# A nanobody against a Leptospira DUF4124 protein, mutation by mutation

A phenylalanine on a helix near the C-terminus formed the centre of this site on a DUF4124 domain-containing protein from Leptospira. The binder was a 113-residue nanobody. All structures and binding outcomes here came from computation, and none was measured.

Target sequence: MHLTRGIFLFFLGFAATTYLSAEPTTYQYLDGNGNRFLVSGDSKKTIQYIPITAEQSSSGTYSGGDPVTKIINEKEYSVLADYFNKALDQKKIRIQNRVKGSGFVSVQGKKKQGYILDGSSVEKKELESYLFFLIGRIQ

Starting nanobody: QVQLQESGGGLVQAGGSLRLSCAASGNGFSRFLMGWYRQAPGKEREFVAAIDGLGRTRYADSVKGRFTISRDNAKNTVYLQMNSLKPEDTAVYYCASIDRDYWGQGTQVTVSS

The two are predicted to dock like this:
């Protein structure tokens, strides 16, 4: 699914200047249980984890734990962005329907892209494992 | 394709130390999220330690302060330094590329009282 992000204001003679100040890059990942990661590429790089509770999980026993917000440094952000972009760029792992075990990866900013990823795919598993590693939730 | 081989296990007295090694073959080792797991008889395999490509580490609570994971990317090797060993640390220790789901064959560590 590709959505073109346009400027939401009607065109004025200066729309190009407004467009150049567009939103910072934001990456998002949702795992198969509905746990959400947001990674901001703004001046202060951050990772935010928004979990599903055990009561909300399909198994009734899985818990994503507590929410996490962390500032990450430029090198950590660059590595994480590489994981995201590998997952975003791999056409062979895209699937049409959200199923258990699948992931949803997206980016907003200069580009707007989002795809549902096959749960057994290498790129999805690598991204997901690294995100949980960064927030200290290794399984 | 990645192949992992553990070594360095053995019998040691409580309070002693061991250093495990995990030799990896294959491309891209320097970027792998690598880890150690262990499995005692009759128990489920449990997480011990992990290290990413930047050298950041994570530890299970039961081993924090006693175990240190490290890597040498030039040698394609991950290490687990185990200090202040306890009988409860007795297990088969497995090296893993966690994000690639590859596992070694395991090495036995036995800690006697």
């Amino acid at each position: 699914m590709h959505l073109t992000r346009g400027i939401f204001l009607f065109f004025l003679g200066f729309a190009a200047t407004t467009y150049l100040s567009a939103e910072p890059t934001t990456y998002q990942y949702l795992d198969g249980n509905g746990n959400r990661f947001l990674v901001s590429g703004d001046s202060k790089k951050t990772i935010q984890y928004i979990p599903i509770t055990a009561e909300q999980s399909s198994s009734g026993t899985y818990s994503g734990g507590d929410p996490v917000t962390k500032i990450i440094n430029e090198k950590e952000y660059s590595v994480l962005a590489d994981y995201f972009n590998k997952a975003l760029d791999q056409k062979k792992i895209r699937i049409q329907n959200r199923v258990k075990g699948s992931g949803f990866v997206s980016v907003q900013g200069k580009k707007k892209q989002g795809y549902i990823l096959d749960g057994s795919s290498v790129e999805k598993k690598e991204l997901e494992s690294y995100l949980f590693f960064l927030i200290g939730r290794i399984q | 394709q990645v192949q992992l081989q553990e070594s360095g296990g053995g019998l040691v007295q409580a309070g002693g130390s061991l250093r495990l090694s995990c030799a990896a073959s294959g491309n891209g080792f320097s970027r792998f999220l690598m880890g150690w797991y262990r499995q005692a008889p009759g128990k489920e395999r449990e997480f011990v330690a992990a290290i990413d490509g930047l050298g950041r580490t994570r530890y299970a609570d039961s081993v924090k302060g006693r175990f240190t994971i490290s890597r040498d990317n030039a040698k394609n090797t991950v290490y687990l330094q185990m200090n202040s060993l306890k009988p409860e640390d007795t297990a088969v220790y497995y090296c893993a590329s966690i994000d690639r789901d590859y596992w070694g064959q395991g090495t036995q560590v036995t800690v006697s009282s």

Numbering runs sequentially along each chain, without an antibody scheme. At the start, that phenylalanine, target F133, was surrounded by nanobody residues L33, A50, D52, R56 and R58. Each candidate was made from the template, meaning the best design up to that point.

## CDR1, CDR3 and the target's tail

With F32L+I98L, the nanobody was predicted to bind better. In CDR1, F32 had lacked a stable partner, and L32 only grazed target E126. In CDR3, I98 had brushed target S129, whereas L98 packed against I138 in the target's tail. Nanobody R100 also gained a hydrogen bond to the backbone of target Q139. A firmer hold on the tail may explain the gain, but neither mutation was tested alone. Both entered the template.

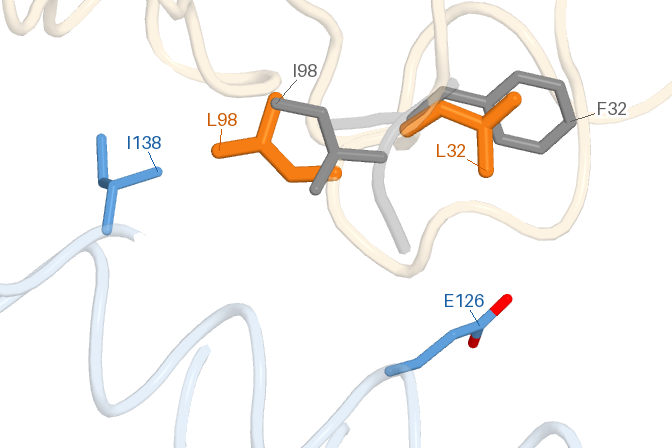
F32L+I98L is shown with target E126 and I138, with old side chains in gray, new ones in orange and target residues in blue. Dashes in these pictures mark polar contacts in a single prediction; the text counts only contacts that most of the models share.

Next to that template, the L98V candidate bound better in the model. Valine lay against target I138 as leucine had, and nanobody D99 gained packing against target E126. The shorter, β-branched side chain may have seated the loop more comfortably while keeping the hydrophobic contact. V98 was carried forward.

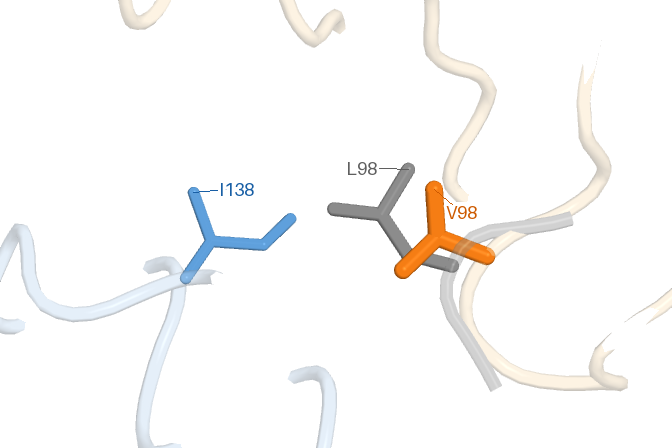
L98V is shown beside target I138.

## CDR2 and the surroundings of target F133

Next came R56K, which enhanced predicted binding. R56 had formed a salt bridge with target E76 and packed against E76 and F133, but it also sat near the positive charge of target K70. Lysine kept the salt bridge and the F133 contact, picked up target L134 and no longer approached K70. Less repulsion and the new packing probably helped. K56 joined the template.

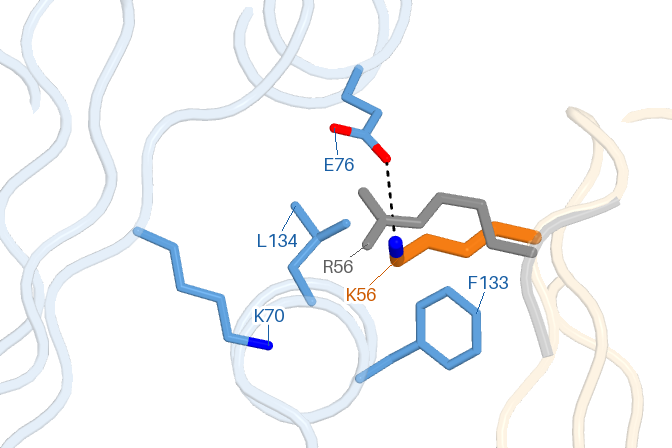
R56K is shown with target K70, E76, F133 and L134.

In the predictions, R58V appeared to compromise binding. R58 had donated hydrogen bonds to the backbone of target F133 and L134 and rested against F133, G136 and I138. Valine kept only the packing on F133 and G136. Elsewhere, nanobody V98 gained contact with target I138, a contact that came and went between models, and nanobody R31 was no longer near target K86. Losing the backbone bonds apparently cost more than removing a positive charge near target K70 saved. R58 stayed.

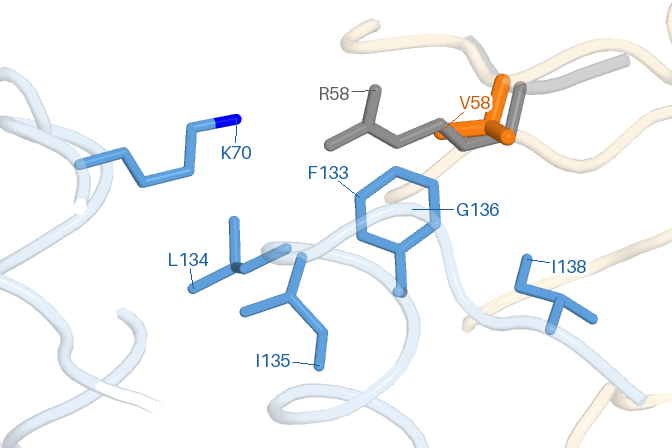
R58V is shown with target K70, F133, L134, I135, G136 and I138.

When L33R+L54M was introduced, predicted binding became far worse. In the template, L33 lay against target S129 and F133, and L54 against target K75, E76 and V79. The candidate could not be placed reliably on the target, so there were no new contacts to read. Burying a charge beside F133 was a plausible cause, though the effects of the two mutations could not be separated. Both were dropped.

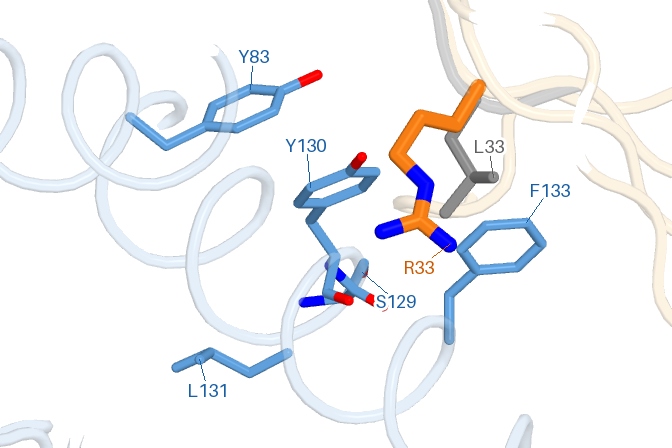
L33R is laid onto the earlier design's pose, with target Y83, S129, Y130, L131 and F133.

Compared with the template, the A50V candidate was predicted to bind far worse. Both side chains touched target F133, but the neighbours changed. Nanobody K56 lost its packing on target L134 and came close to K70, while nanobody R58 lost its hydrogen bond to the L134 backbone and its contact with I138. Two extra methyl groups in a tight spot probably pushed CDR2 out of register. A50 was kept.

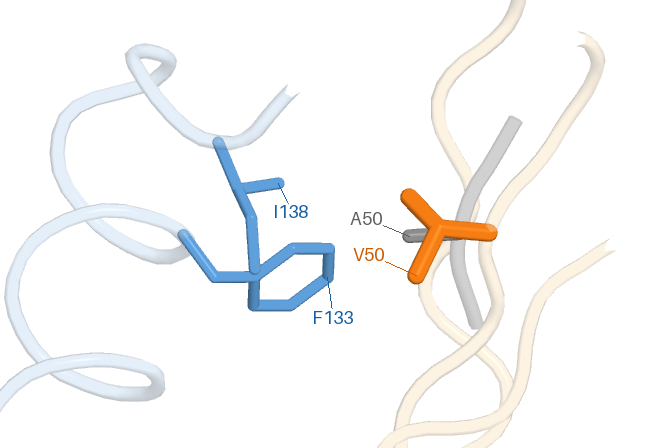
A50V is shown with target F133 and I138.

## The three CDRs along the target helix

The following candidate carried D99R, which left predicted binding about the same. D99 had packed against target K125 while sitting near the like charge of E126. Arginine packed against target V122 and E126 instead, and nanobody V98 picked up I138. Reversing the charge might have been expected to help, and the contacts did not explain why it brought no gain. The template kept D99.

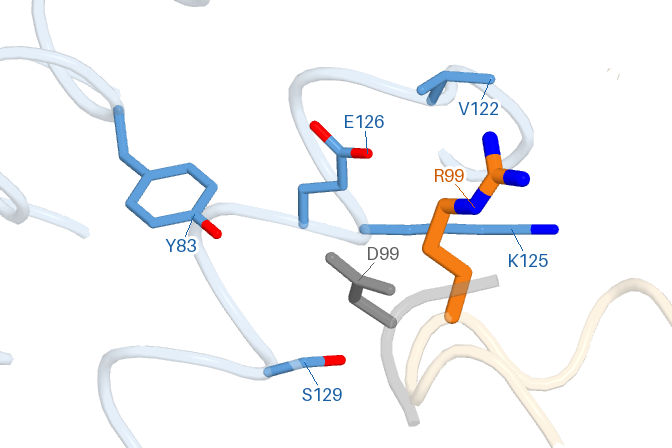
D99R is shown with target Y83, V122, K125, E126 and S129.

By the modelling, L33N appeared to weaken binding severely. Leucine had covered target S129 and F133, and with asparagine no trustworthy complex emerged. The two side chains are similar in size, so this single mutation suggested that the site needed leucine's nonpolar surface. A buried amide gives up water and needs hydrogen-bond partners in return. L33 remained.

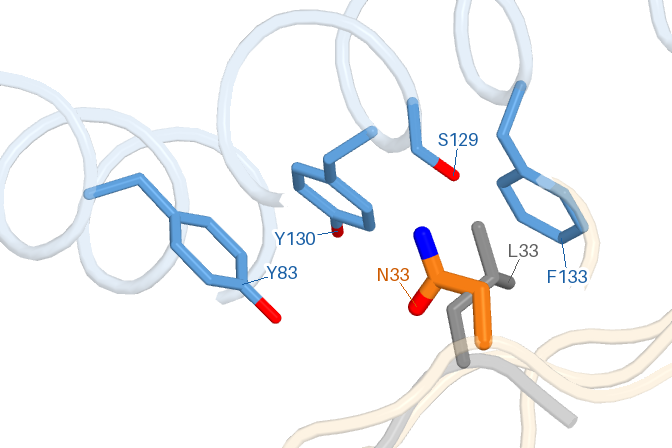
L33N is shown with target Y83, S129, Y130 and F133.

With D52Q in CDR2, the nanobody was expected to bind far worse. D52 had hydrogen-bonded to target Y130 and packed against Y130 and F133, while the glutamine candidate had no dependable placement. Glutamine can also form hydrogen bonds, but it is longer and neutral, so aspartate's reach, its charge or both seemed to matter. D52 was retained.

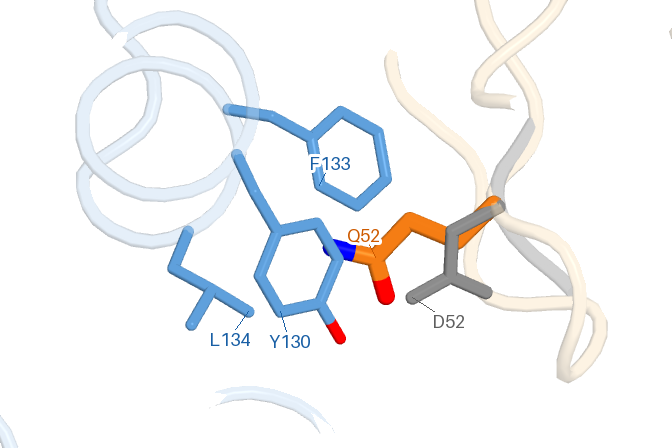
D52Q is laid onto the earlier design's pose, with target Y130, F133 and L134.

Set against the template, the D99G candidate showed better predicted binding. Aspartate's packing on target K125 and its repulsion with E126 gave way to glancing contacts with V122, K125, E126 and S129. The gains appeared elsewhere: nanobody Y37 and F47 packed against target Q139, and nanobody R100 against target V122. Arginine had also removed the negative charge, without benefit, so glycine's small size or backbone freedom probably let the neighbours settle closer. G99 went into the template.

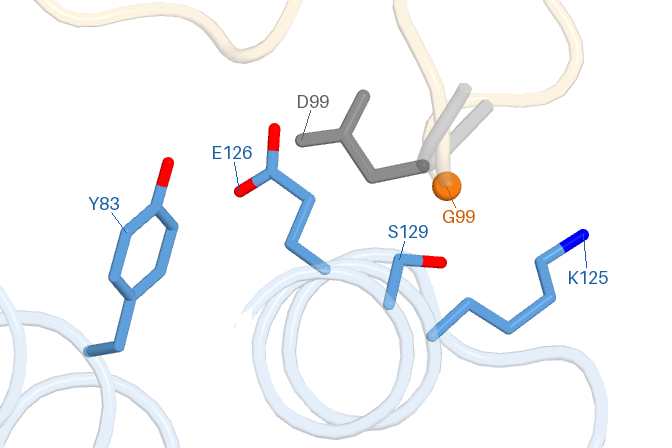
D99G is shown with target Y83, K125, E126 and S129.

Then came D52Y, which sharply diminished predicted binding. Where aspartate had bonded to target Y130 and nestled against F133, tyrosine gave no credible bound arrangement. An aromatic ring can look attractive beside two others, but there was probably no room for it. The mutation was discarded.

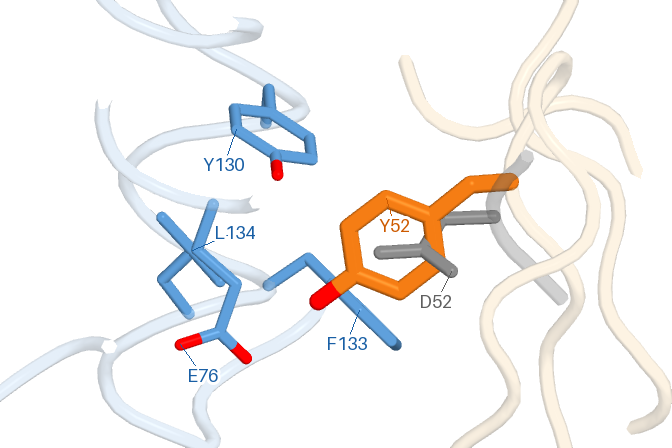
D52Y is shown with target E76, Y130, F133 and L134.

In the computed comparison, L32Q appeared neutral. Leucine had only skimmed target E126, and glutamine made no lasting contact. A position so marginal to the interface could apparently take a polar side chain at little cost. L32 stayed.

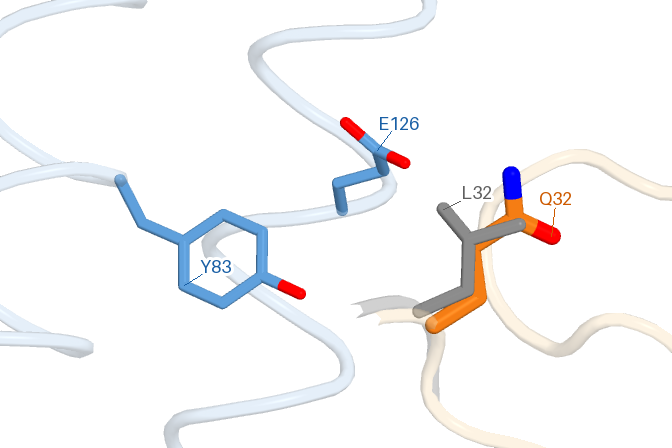
L32Q is shown with target Y83 and E126.

Once D52I was made, predicted binding was far worse. Aspartate's contacts with target Y130 and F133 had no readable counterpart, because the model could not position this candidate with confidence. Isoleucine's branched, nonpolar side chain cannot accept a hydrogen bond from tyrosine. Together with the glutamine and tyrosine results, this pointed to a need for a short, well-placed acceptor. The template was unchanged.

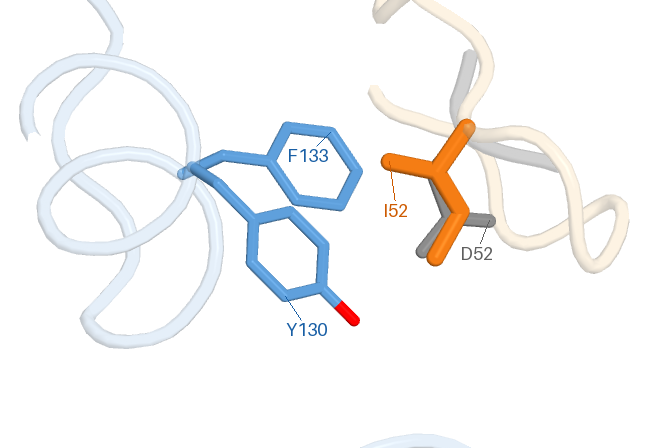
D52I is shown with target Y130 and F133.

Relative to the template, the L32I candidate was predicted to bind about equally well. Leucine's faint touch on target E126 disappeared, and isoleucine found no regular partner. This again suggested that the side chain at 32 contributed little, and leucine was kept.

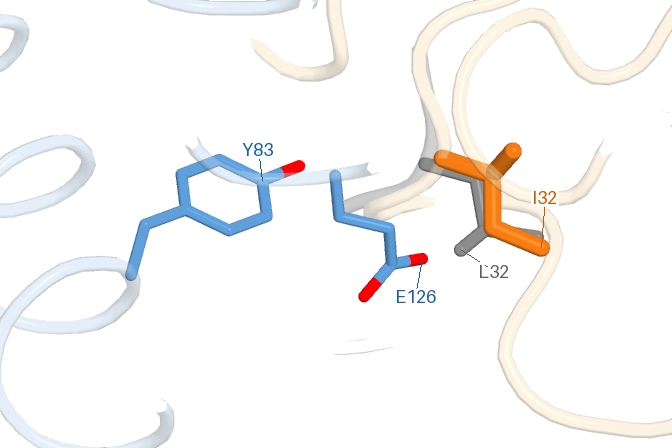
L32I is shown with target Y83 and E126.

Another candidate combined L33E+G99N, which greatly reduced predicted binding. L33 had packed against target S129 and F133, and G99 had lightly touched the helix from V122 to S129. No reliable complex was obtained after the change. A charge at 33 fitted the pattern of the other polar replacements there, and asparagine may have undone glycine's advantage, but neither could be blamed alone. Neither was adopted.

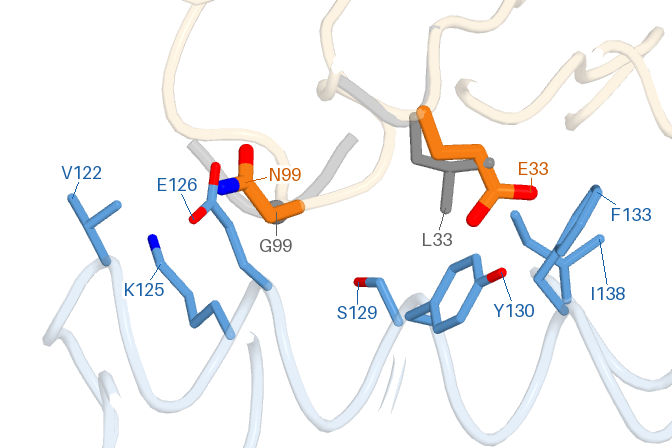
L33E+G99N is laid onto the earlier design's pose, with target V122, K125, E126, S129, Y130, F133 and I138.

## The whole interface

The best design overall carried F32L+R56K+I98V+D99G. It was predicted to bind far better than the starting nanobody, and its interface was modelled with confidence.

Final nanobody: QVQLQESGGGLVQAGGSLRLSCAASGNGFSRLLMGWYRQAPGKEREFVAAIDGLGKTRYADSVKGRFTISRDNAKNTVYLQMNSLKPEDTAVYYCASVGRDYWGQGTQVTVSS

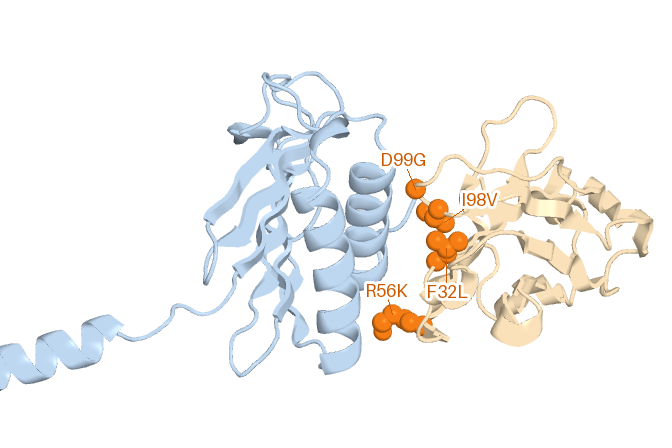
The final complex is shown with the target in pale blue, the nanobody in pale orange and the side chains that differ from the start as orange spheres.

The predictions favored a close fit around target F133 and Y130. On the nanobody, that meant a nonpolar leucine at 33, a small alanine at 50, aspartate at 52 to bond with Y130, and arginine at 58 to reach the target backbone. Lysine at 56 was preferred to arginine as the partner for target E76. In CDR3, the models favored a compact valine at 98 against target I138 and glycine at 99, with R100 and D101 forming salt bridges to target E126 and K125, respectively. Framework residues Y37 and F47 held the target's tail, though neither they nor R100 and D101 were varied. Position 32 accepted leucine, glutamine or isoleucine about equally.

The changes to avoid, on these predictions, were polar or charged side chains at 33, extra bulk at 50, longer or nonpolar replacements at 52, and loss of the hydrogen-bond donor at 58.